# Minibinder variants against a DUF2969 domain-containing protein

The target is a DUF2969 domain-containing protein from Streptococcaceae.

Target sequence: MSKKKDTEIEVIDTKTGVQVKSGKKIIADINEENGSFVVVASGKELAVTRNFADAMEEAIKAYNLGA

Starting binder sequence: DPEDENSRFKLRLKITTDREVDVLLNIVASAAKNIPIEALEVKIERKDGLLDPEIIAYFRGGSARGIRFAERILLLLRQ

All structures and effects on binding described here are computed predictions rather than laboratory measurements.

## K10A and E71F

The K10A/E71F variant, set against the starting design, is predicted to be a roughly equivalent binder and is not kept. Ala10 retains the backbone hydrogen bonds to target Thr7 and Ile9, which need no lysine side chain. Glu71 hydrogen-bonds to the backbone of target Phe52 and Ala53, whereas Phe71, in a shifted pose, lies against target Val11, Val20, Met56, Ala59 and Ile60. The hydrophobic gain may offset the polar loss.

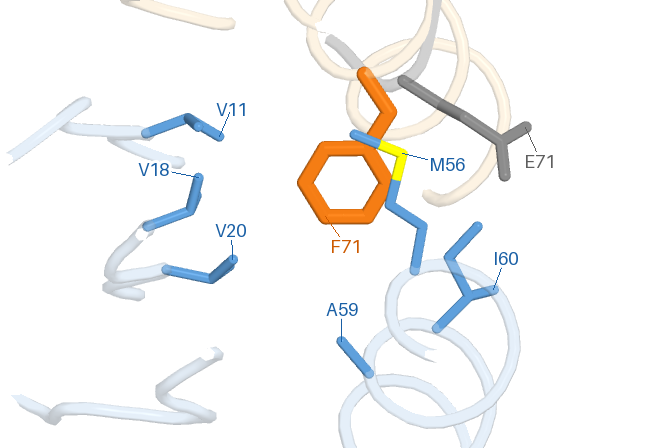
E71F, with the old binder overlaid on the new pose, shows the old side chain in gray, the new in orange and target residues including Val11, Met56 and Ile60 in blue. Dashes in these pictures mark polar contacts in a single prediction; the description keeps to bonds found in a majority of the models.

## L11E, R12I and E71P

Built from the starting design, the L11E/R12I/E71P variant is predicted to be much the weaker binder. No reliable complex emerges. The mutations remove Arg12's salt bridge to target Glu10, put a charge at hydrophobic position 11 and place proline, a helix breaker, in the binder's second helix. Any of these could be responsible.

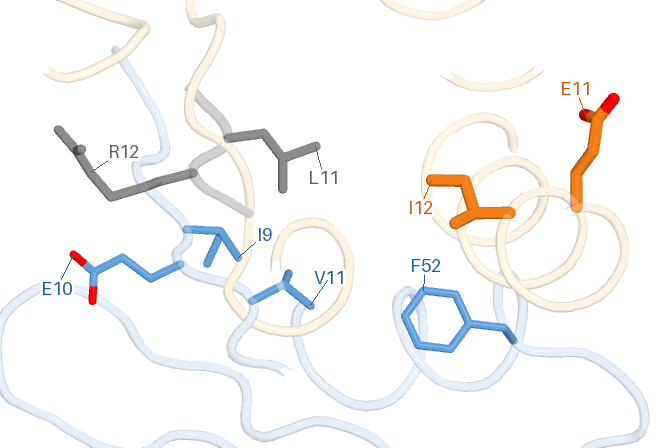
R12I and L11E are overlaid on the earlier pose beside target Ile9, Glu10, Val11 and Phe52.

## F9S and L13Y

For the F9S/L13Y variant, binding is expected to be far weaker than the starting design's, and its placement is uncertain. Phe9 ordinarily rests on target Thr7, Ile9 and Ile60, a largely nonpolar patch that a small, polar serine would cover poorly. Leu13, which touches target Val11, also changes, so the effects cannot be separated.

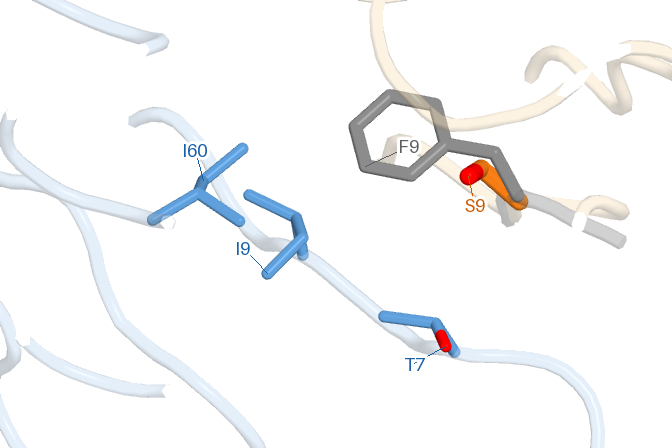
F9S is shown with target Thr7, Ile9 and Ile60.

## T17R, L51I and R68M

Carrying T17R, L51I and R68M, the binder is predicted to perform much like the starting design, which remains the best design so far. Arg17 forms a salt bridge with target Asp13 where threonine makes no lasting contact, while positions 51 and 68 stay off the interface. The new charge pair may be worth little because water competes for both partners.

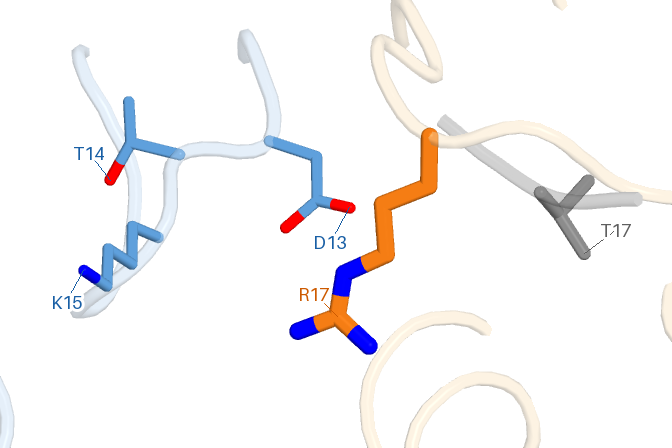
T17R is shown with target Asp13, Thr14 and Lys15.

## S7M and L13Y

With S7M and L13Y swapped in, predicted binding ends up far weaker than the starting design's. Met7 only grazes the target, while Tyr13 extends from target Val11 to Asp13. The pose shifts: binder Arg78 gains a salt bridge to target Asp13, but binder Lys14 loses its bridge to target Glu10 and its contact with Ile12. The larger ring may fit poorly in this background, although neither mutation is tested alone.

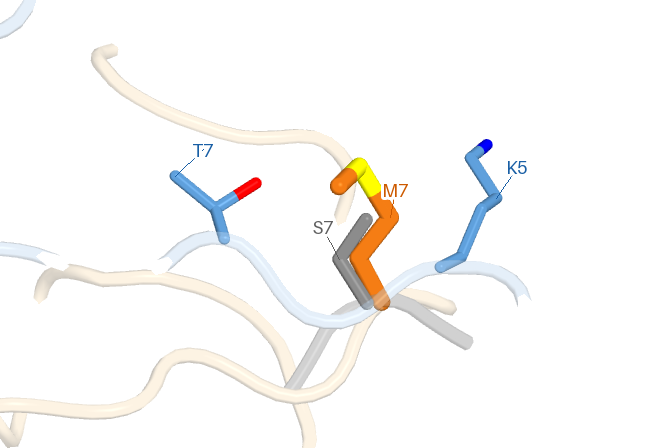
S7M is shown with target Lys5 and Thr7.

## E5Q and R12K

E5Q and R12K together are expected to raise affinity over the starting design, and this becomes the best design so far. Position 5 makes no lasting target contact before or after. Lys12 keeps the backbone bonds to target Ile9 and Val11 and still lies against Glu10, but without arginine's salt bridge. The contacts do not explain the gain.

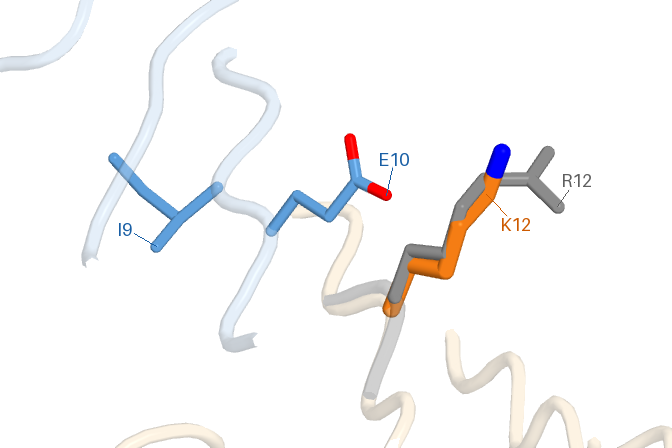
R12K is shown with target Ile9 and Glu10.

## R8N and T16H

The R8N/T16H variant, set against the best design so far, is modelled as an equivalent binder and is not kept. Asn8 gives up arginine's packing against target Asp6 but holds the backbone bond to Thr7. His16 adds packing and a hydrogen bond with target Asp13. These changes may cancel, or each may matter little.

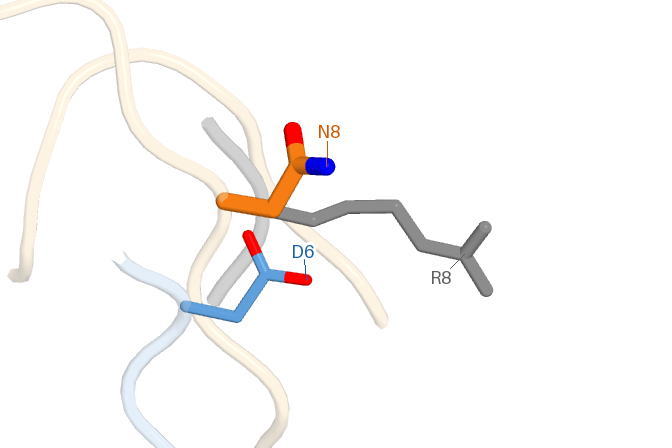
R8N is shown with target Asp6.

## S7D, I67L and A70L

Built from the best design so far, the S7D/I67L/A70L variant is predicted to bind far more weakly. Asp7 merely brushes target Lys5, and Leu67 loses isoleucine's contact with target Ala53. Leu70 reaches target Val11, Phe52 and Met56, yet neighbouring binder Glu71 loses its bond to the target Ala53 backbone. The extra bulk may disturb how the helix sits, despite the added hydrophobic contact.

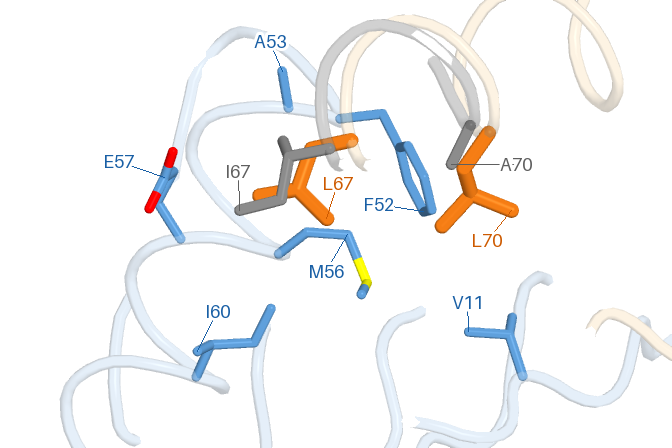
I67L and A70L are shown with target Val11, Phe52, Ala53, Met56, Glu57 and Ile60.

## R8M, L11D and A64L

For the R8M/L11D/A64L variant, expected binding falls far below that of the best design so far, with no dependable pose. Leu11 only skims target Ile9 and Val11, and Ala64 scarcely meets target Glu57. One possibility is that Leu11 supports the binder's own fold, a role ill suited to aspartate, which is charged and a poor strand former.

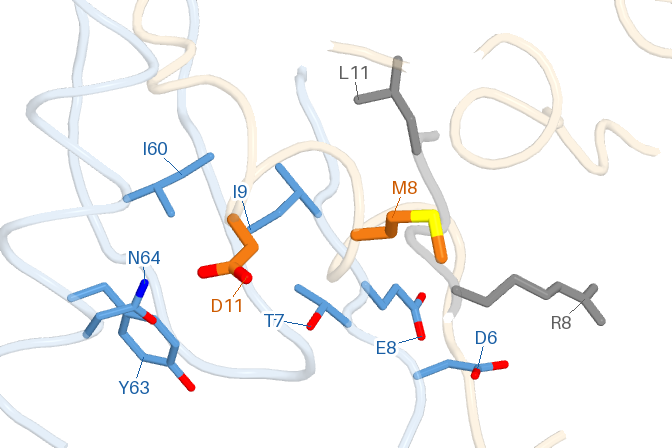
R8M and L11D are overlaid on the earlier pose near target Asp6, Thr7, Ile9 and Ile60.

## D1E, R8G and L11A

Carrying D1E, R8G and L11A, the binder is predicted to be far weaker than the best design so far and cannot be placed with confidence. Asp1 has no stable target contact to lose. Glycine at position 8 may loosen the strand where it pairs with target Thr7, and alanine at position 11 may leave a cavity in the binder.

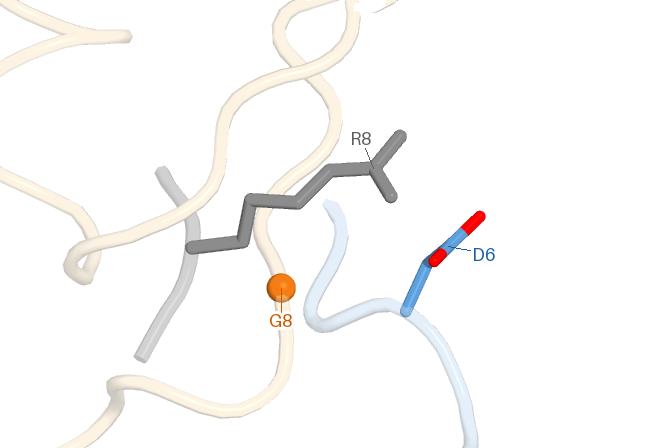
R8G is shown with target Asp6.

## I67V, E71K and L74I

With I67V, E71K and L74I swapped in, modelled binding ends up far weaker than for the best design so far. The shorter Val67 largely withdraws from target Ala53, Met56, Glu57 and Ile60. Lys71 cannot accept the hydrogen bond that glutamate takes from the target Ala53 backbone, and Ile74 keeps target Phe52 but loses Val18. Thinner contact along the whole helix plausibly explains the drop.

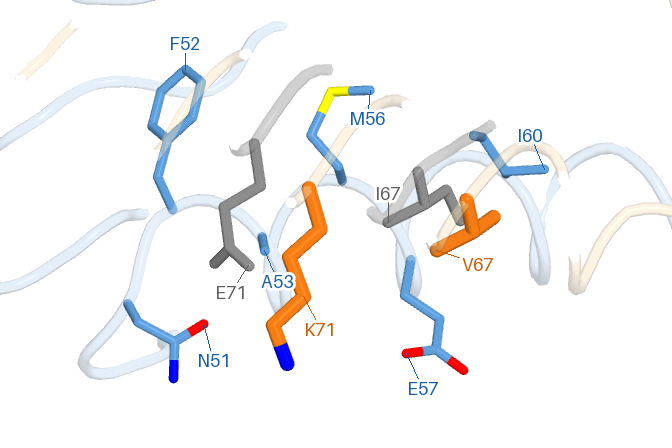
I67V and E71K are shown with target Phe52, Ala53, Met56, Glu57 and Ile60.

## K12R, L13Y and L74Y

K12R, L13Y and L74Y together are expected to raise affinity over the best design so far, and all three are carried forward. Leu74 touches target Val18 and Phe52; Tyr74 also reaches target Gly17 and Phe37 and hydrogen-bonds to Glu32, so both ring and hydroxyl find partners. Tyr13 adds a hydrogen bond to target Asp13, and binder Arg78 moves its salt bridge from target Glu32 to Asp13. Arg12 makes the same contacts as lysine. Since L13Y also appears in two designs predicted to be much weaker, its value may depend on the accompanying residues.

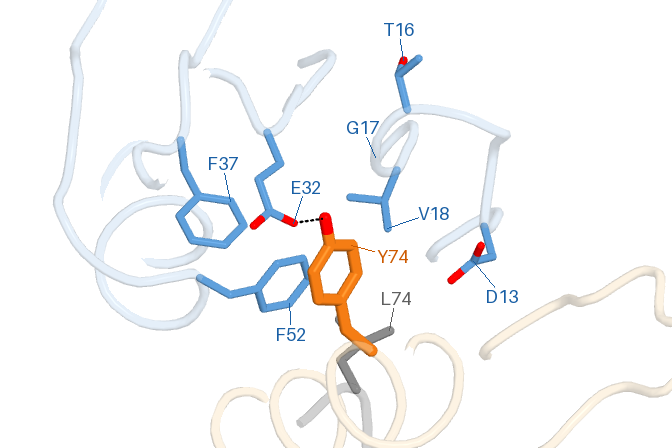
L74Y is shown with target Gly17, Val18, Glu32, Phe37 and Phe52.

## F9Y, I15Q and I67M

The F9Y/I15Q/I67M variant, set against the best design so far, is computed to be a far weaker binder. Tyr9 loses target Ile9 and Ile60, perhaps because its hydroxyl suits that nonpolar patch poorly. Met67 also loses target Ile60, while position 15 stays marginal. Binder Tyr13 parts from target Asp13, and new polar contacts elsewhere apparently fail to compensate.

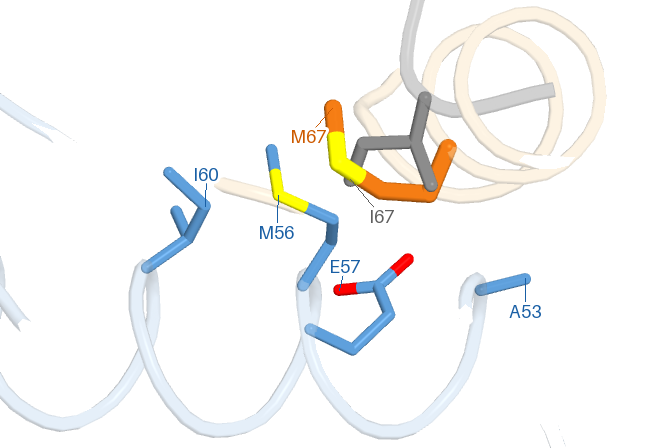
I67M is shown with target Ala53, Met56, Glu57 and Ile60.

## E3D, S7Y and V21E

Built from the best design so far, the E3D/S7Y/V21E variant is predicted to be neither stronger nor weaker and is set aside. Tyr7 leans on target Lys5, which serine hardly reaches, and positions 3 and 21 make no lasting contact. Packing between two loops may be too mobile to add much.

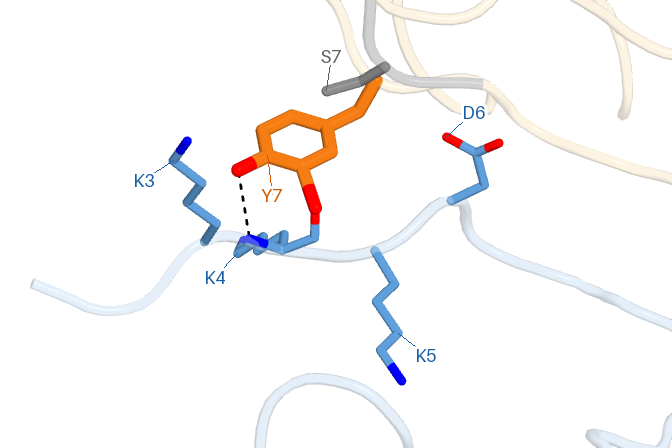
S7Y is shown with target Lys3, Lys4, Lys5 and Asp6.

## N6Q, E71K and Y74V

For the N6Q/E71K/Y74V variant, binding is expected to be far weaker than for the best design so far. No trustworthy pose results. Valine lacks the reach of Tyr74 across target Val18, Phe37 and Phe52, as well as its hydroxyl for Glu32. Lys71 again removes the acceptor for the target Ala53 backbone. Both seem likelier causes than the conservative change at peripheral position 6.

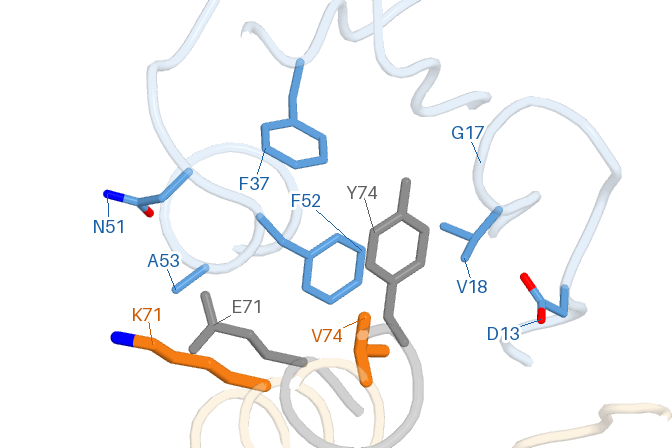
Y74V and E71K are shown with target Val18, Phe37, Phe52 and Ala53.

## L11E and R12N

Carrying L11E and R12N, the binder is predicted to be much weaker than the best design so far, again without a reliable complex. Arg12 pairs through its backbone with target Ile9 and Val11. Asparagine favors strands less than arginine does, and a charge replacing Leu11 may destabilize the same segment.

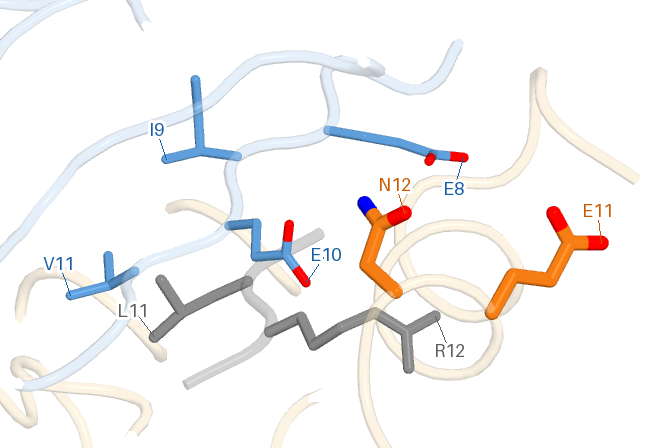
R12N and L11E are overlaid on the earlier pose beside target Glu8, Ile9, Glu10 and Val11.

## R8Y, K10N and S63H

With R8Y, K10N and S63H swapped in, predicted binding ends up on par with the best design so far, which is retained. Tyr8 keeps the backbone bond to target Thr7, and Asn10 those to target Thr7 and Ile9. His63 contacts target Glu57 and Ile60 more fully than serine and hydrogen-bonds to Glu57, with no evident net benefit.

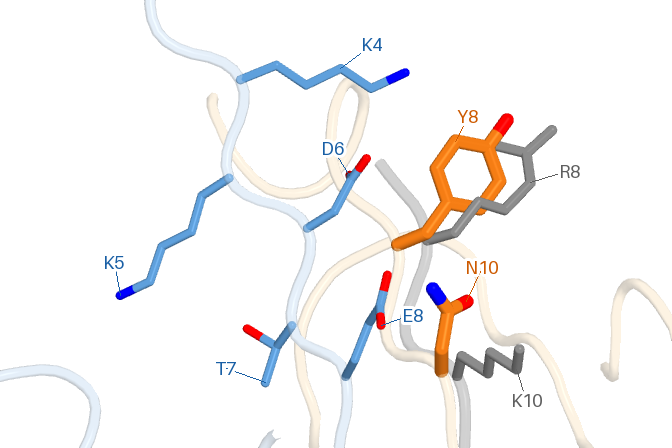
R8Y and K10N are shown with target Lys5, Asp6, Thr7 and Glu8.

## D1S, K33R and P53A

D1S, K33R and P53A together are expected to raise affinity over the best design so far and are carried forward. None of these positions makes a lasting target contact before or after, so the interface offers no explanation. Replacing proline restores a backbone amide hydrogen in the binder's third strand and might steady the fold, but this is conjecture.

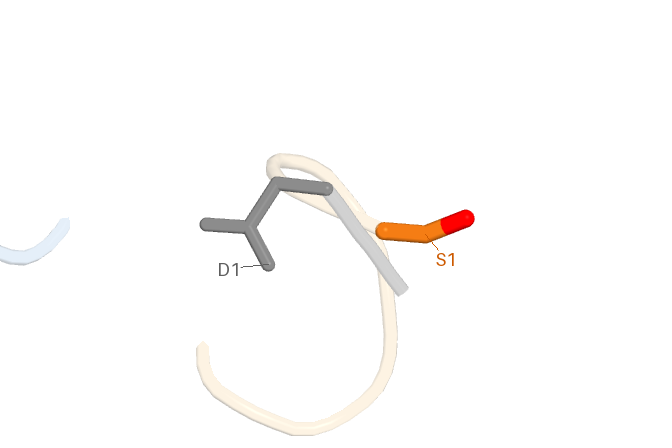
D1S is shown with no target residue close enough to draw.

## P2N and R68M

The P2N/R68M variant, set against the best design so far, is predicted to be an equivalent binder and is not kept. Neither position engages the target before or after. Elsewhere, binder Arg12 gains a salt bridge to target Glu8 and binder Glu71 a bond to the target Phe52 backbone, without changing the outcome.

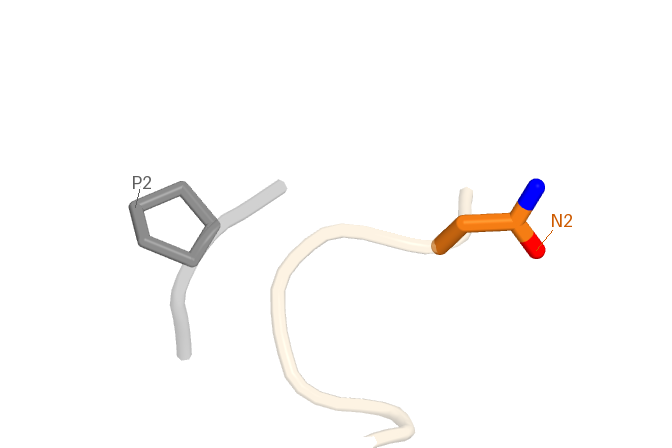
P2N is shown with the old binder overlaid on the new pose and no target residue close enough to draw.

## The resulting design and the target's preferences

The best design overall carries D1S, E5Q, L13Y, K33R, P53A and L74Y, with position 12 back at arginine. It is predicted to bind far better than the starting design, through a confidently modelled interface.

Final binder sequence: SPEDQNSRFKLRYKITTDREVDVLLNIVASAARNIPIEALEVKIERKDGLLDAEIIAYFRGGSARGIRFAERIYLLLRQ

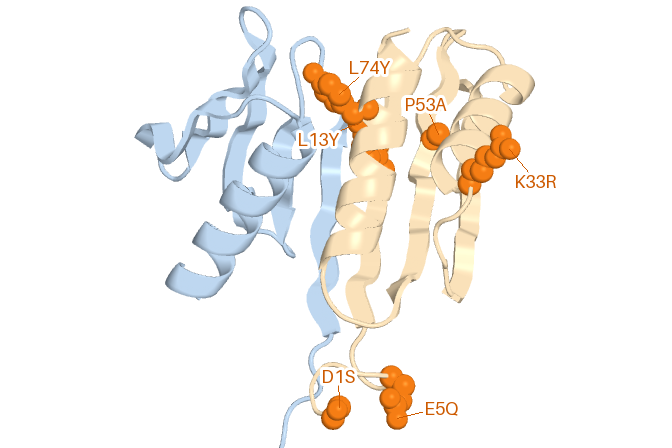
The final complex shows the target in pale blue, the binder in pale orange and the side chains that differ from the start as orange spheres.

The predictions favor a binder strand whose positions 8, 10, 12 and 14 pair, backbone to backbone, with the target from Lys5 to Asp13. Positions 8 and 10 accept several side chains, position 12 accepts arginine or lysine, and Lys14 supplies a positive charge for target Glu10. Between them, the favored residues are a nonpolar Phe9 against target Ile9 and Ile60, a hydrophobic Leu11 despite its slight target contact, and, at least alongside Tyr74, a Tyr13 that bonds to target Asp13.

A binder helix carries the rest of the interface. Here the predictions favor branched, hydrophobic Ile67 against target Ala53, Met56 and Ile60, Glu71 as an acceptor for the target Ala53 backbone, and Arg78 opposite target Asp13. Position 74 suits tyrosine, whose ring covers target Val18, Phe37 and Phe52 while its hydroxyl meets Glu32. Phenylalanine at position 71 is tolerated in a shifted pose.

The predictions disfavor designs with an acidic or small residue at position 11, replacements of Phe9 or Ile67, lysine or proline at 71, leucine at 70, or valine or isoleucine at 74, although each occurs only alongside other mutations. Extra contacts at the edges of the interface bring little predicted gain.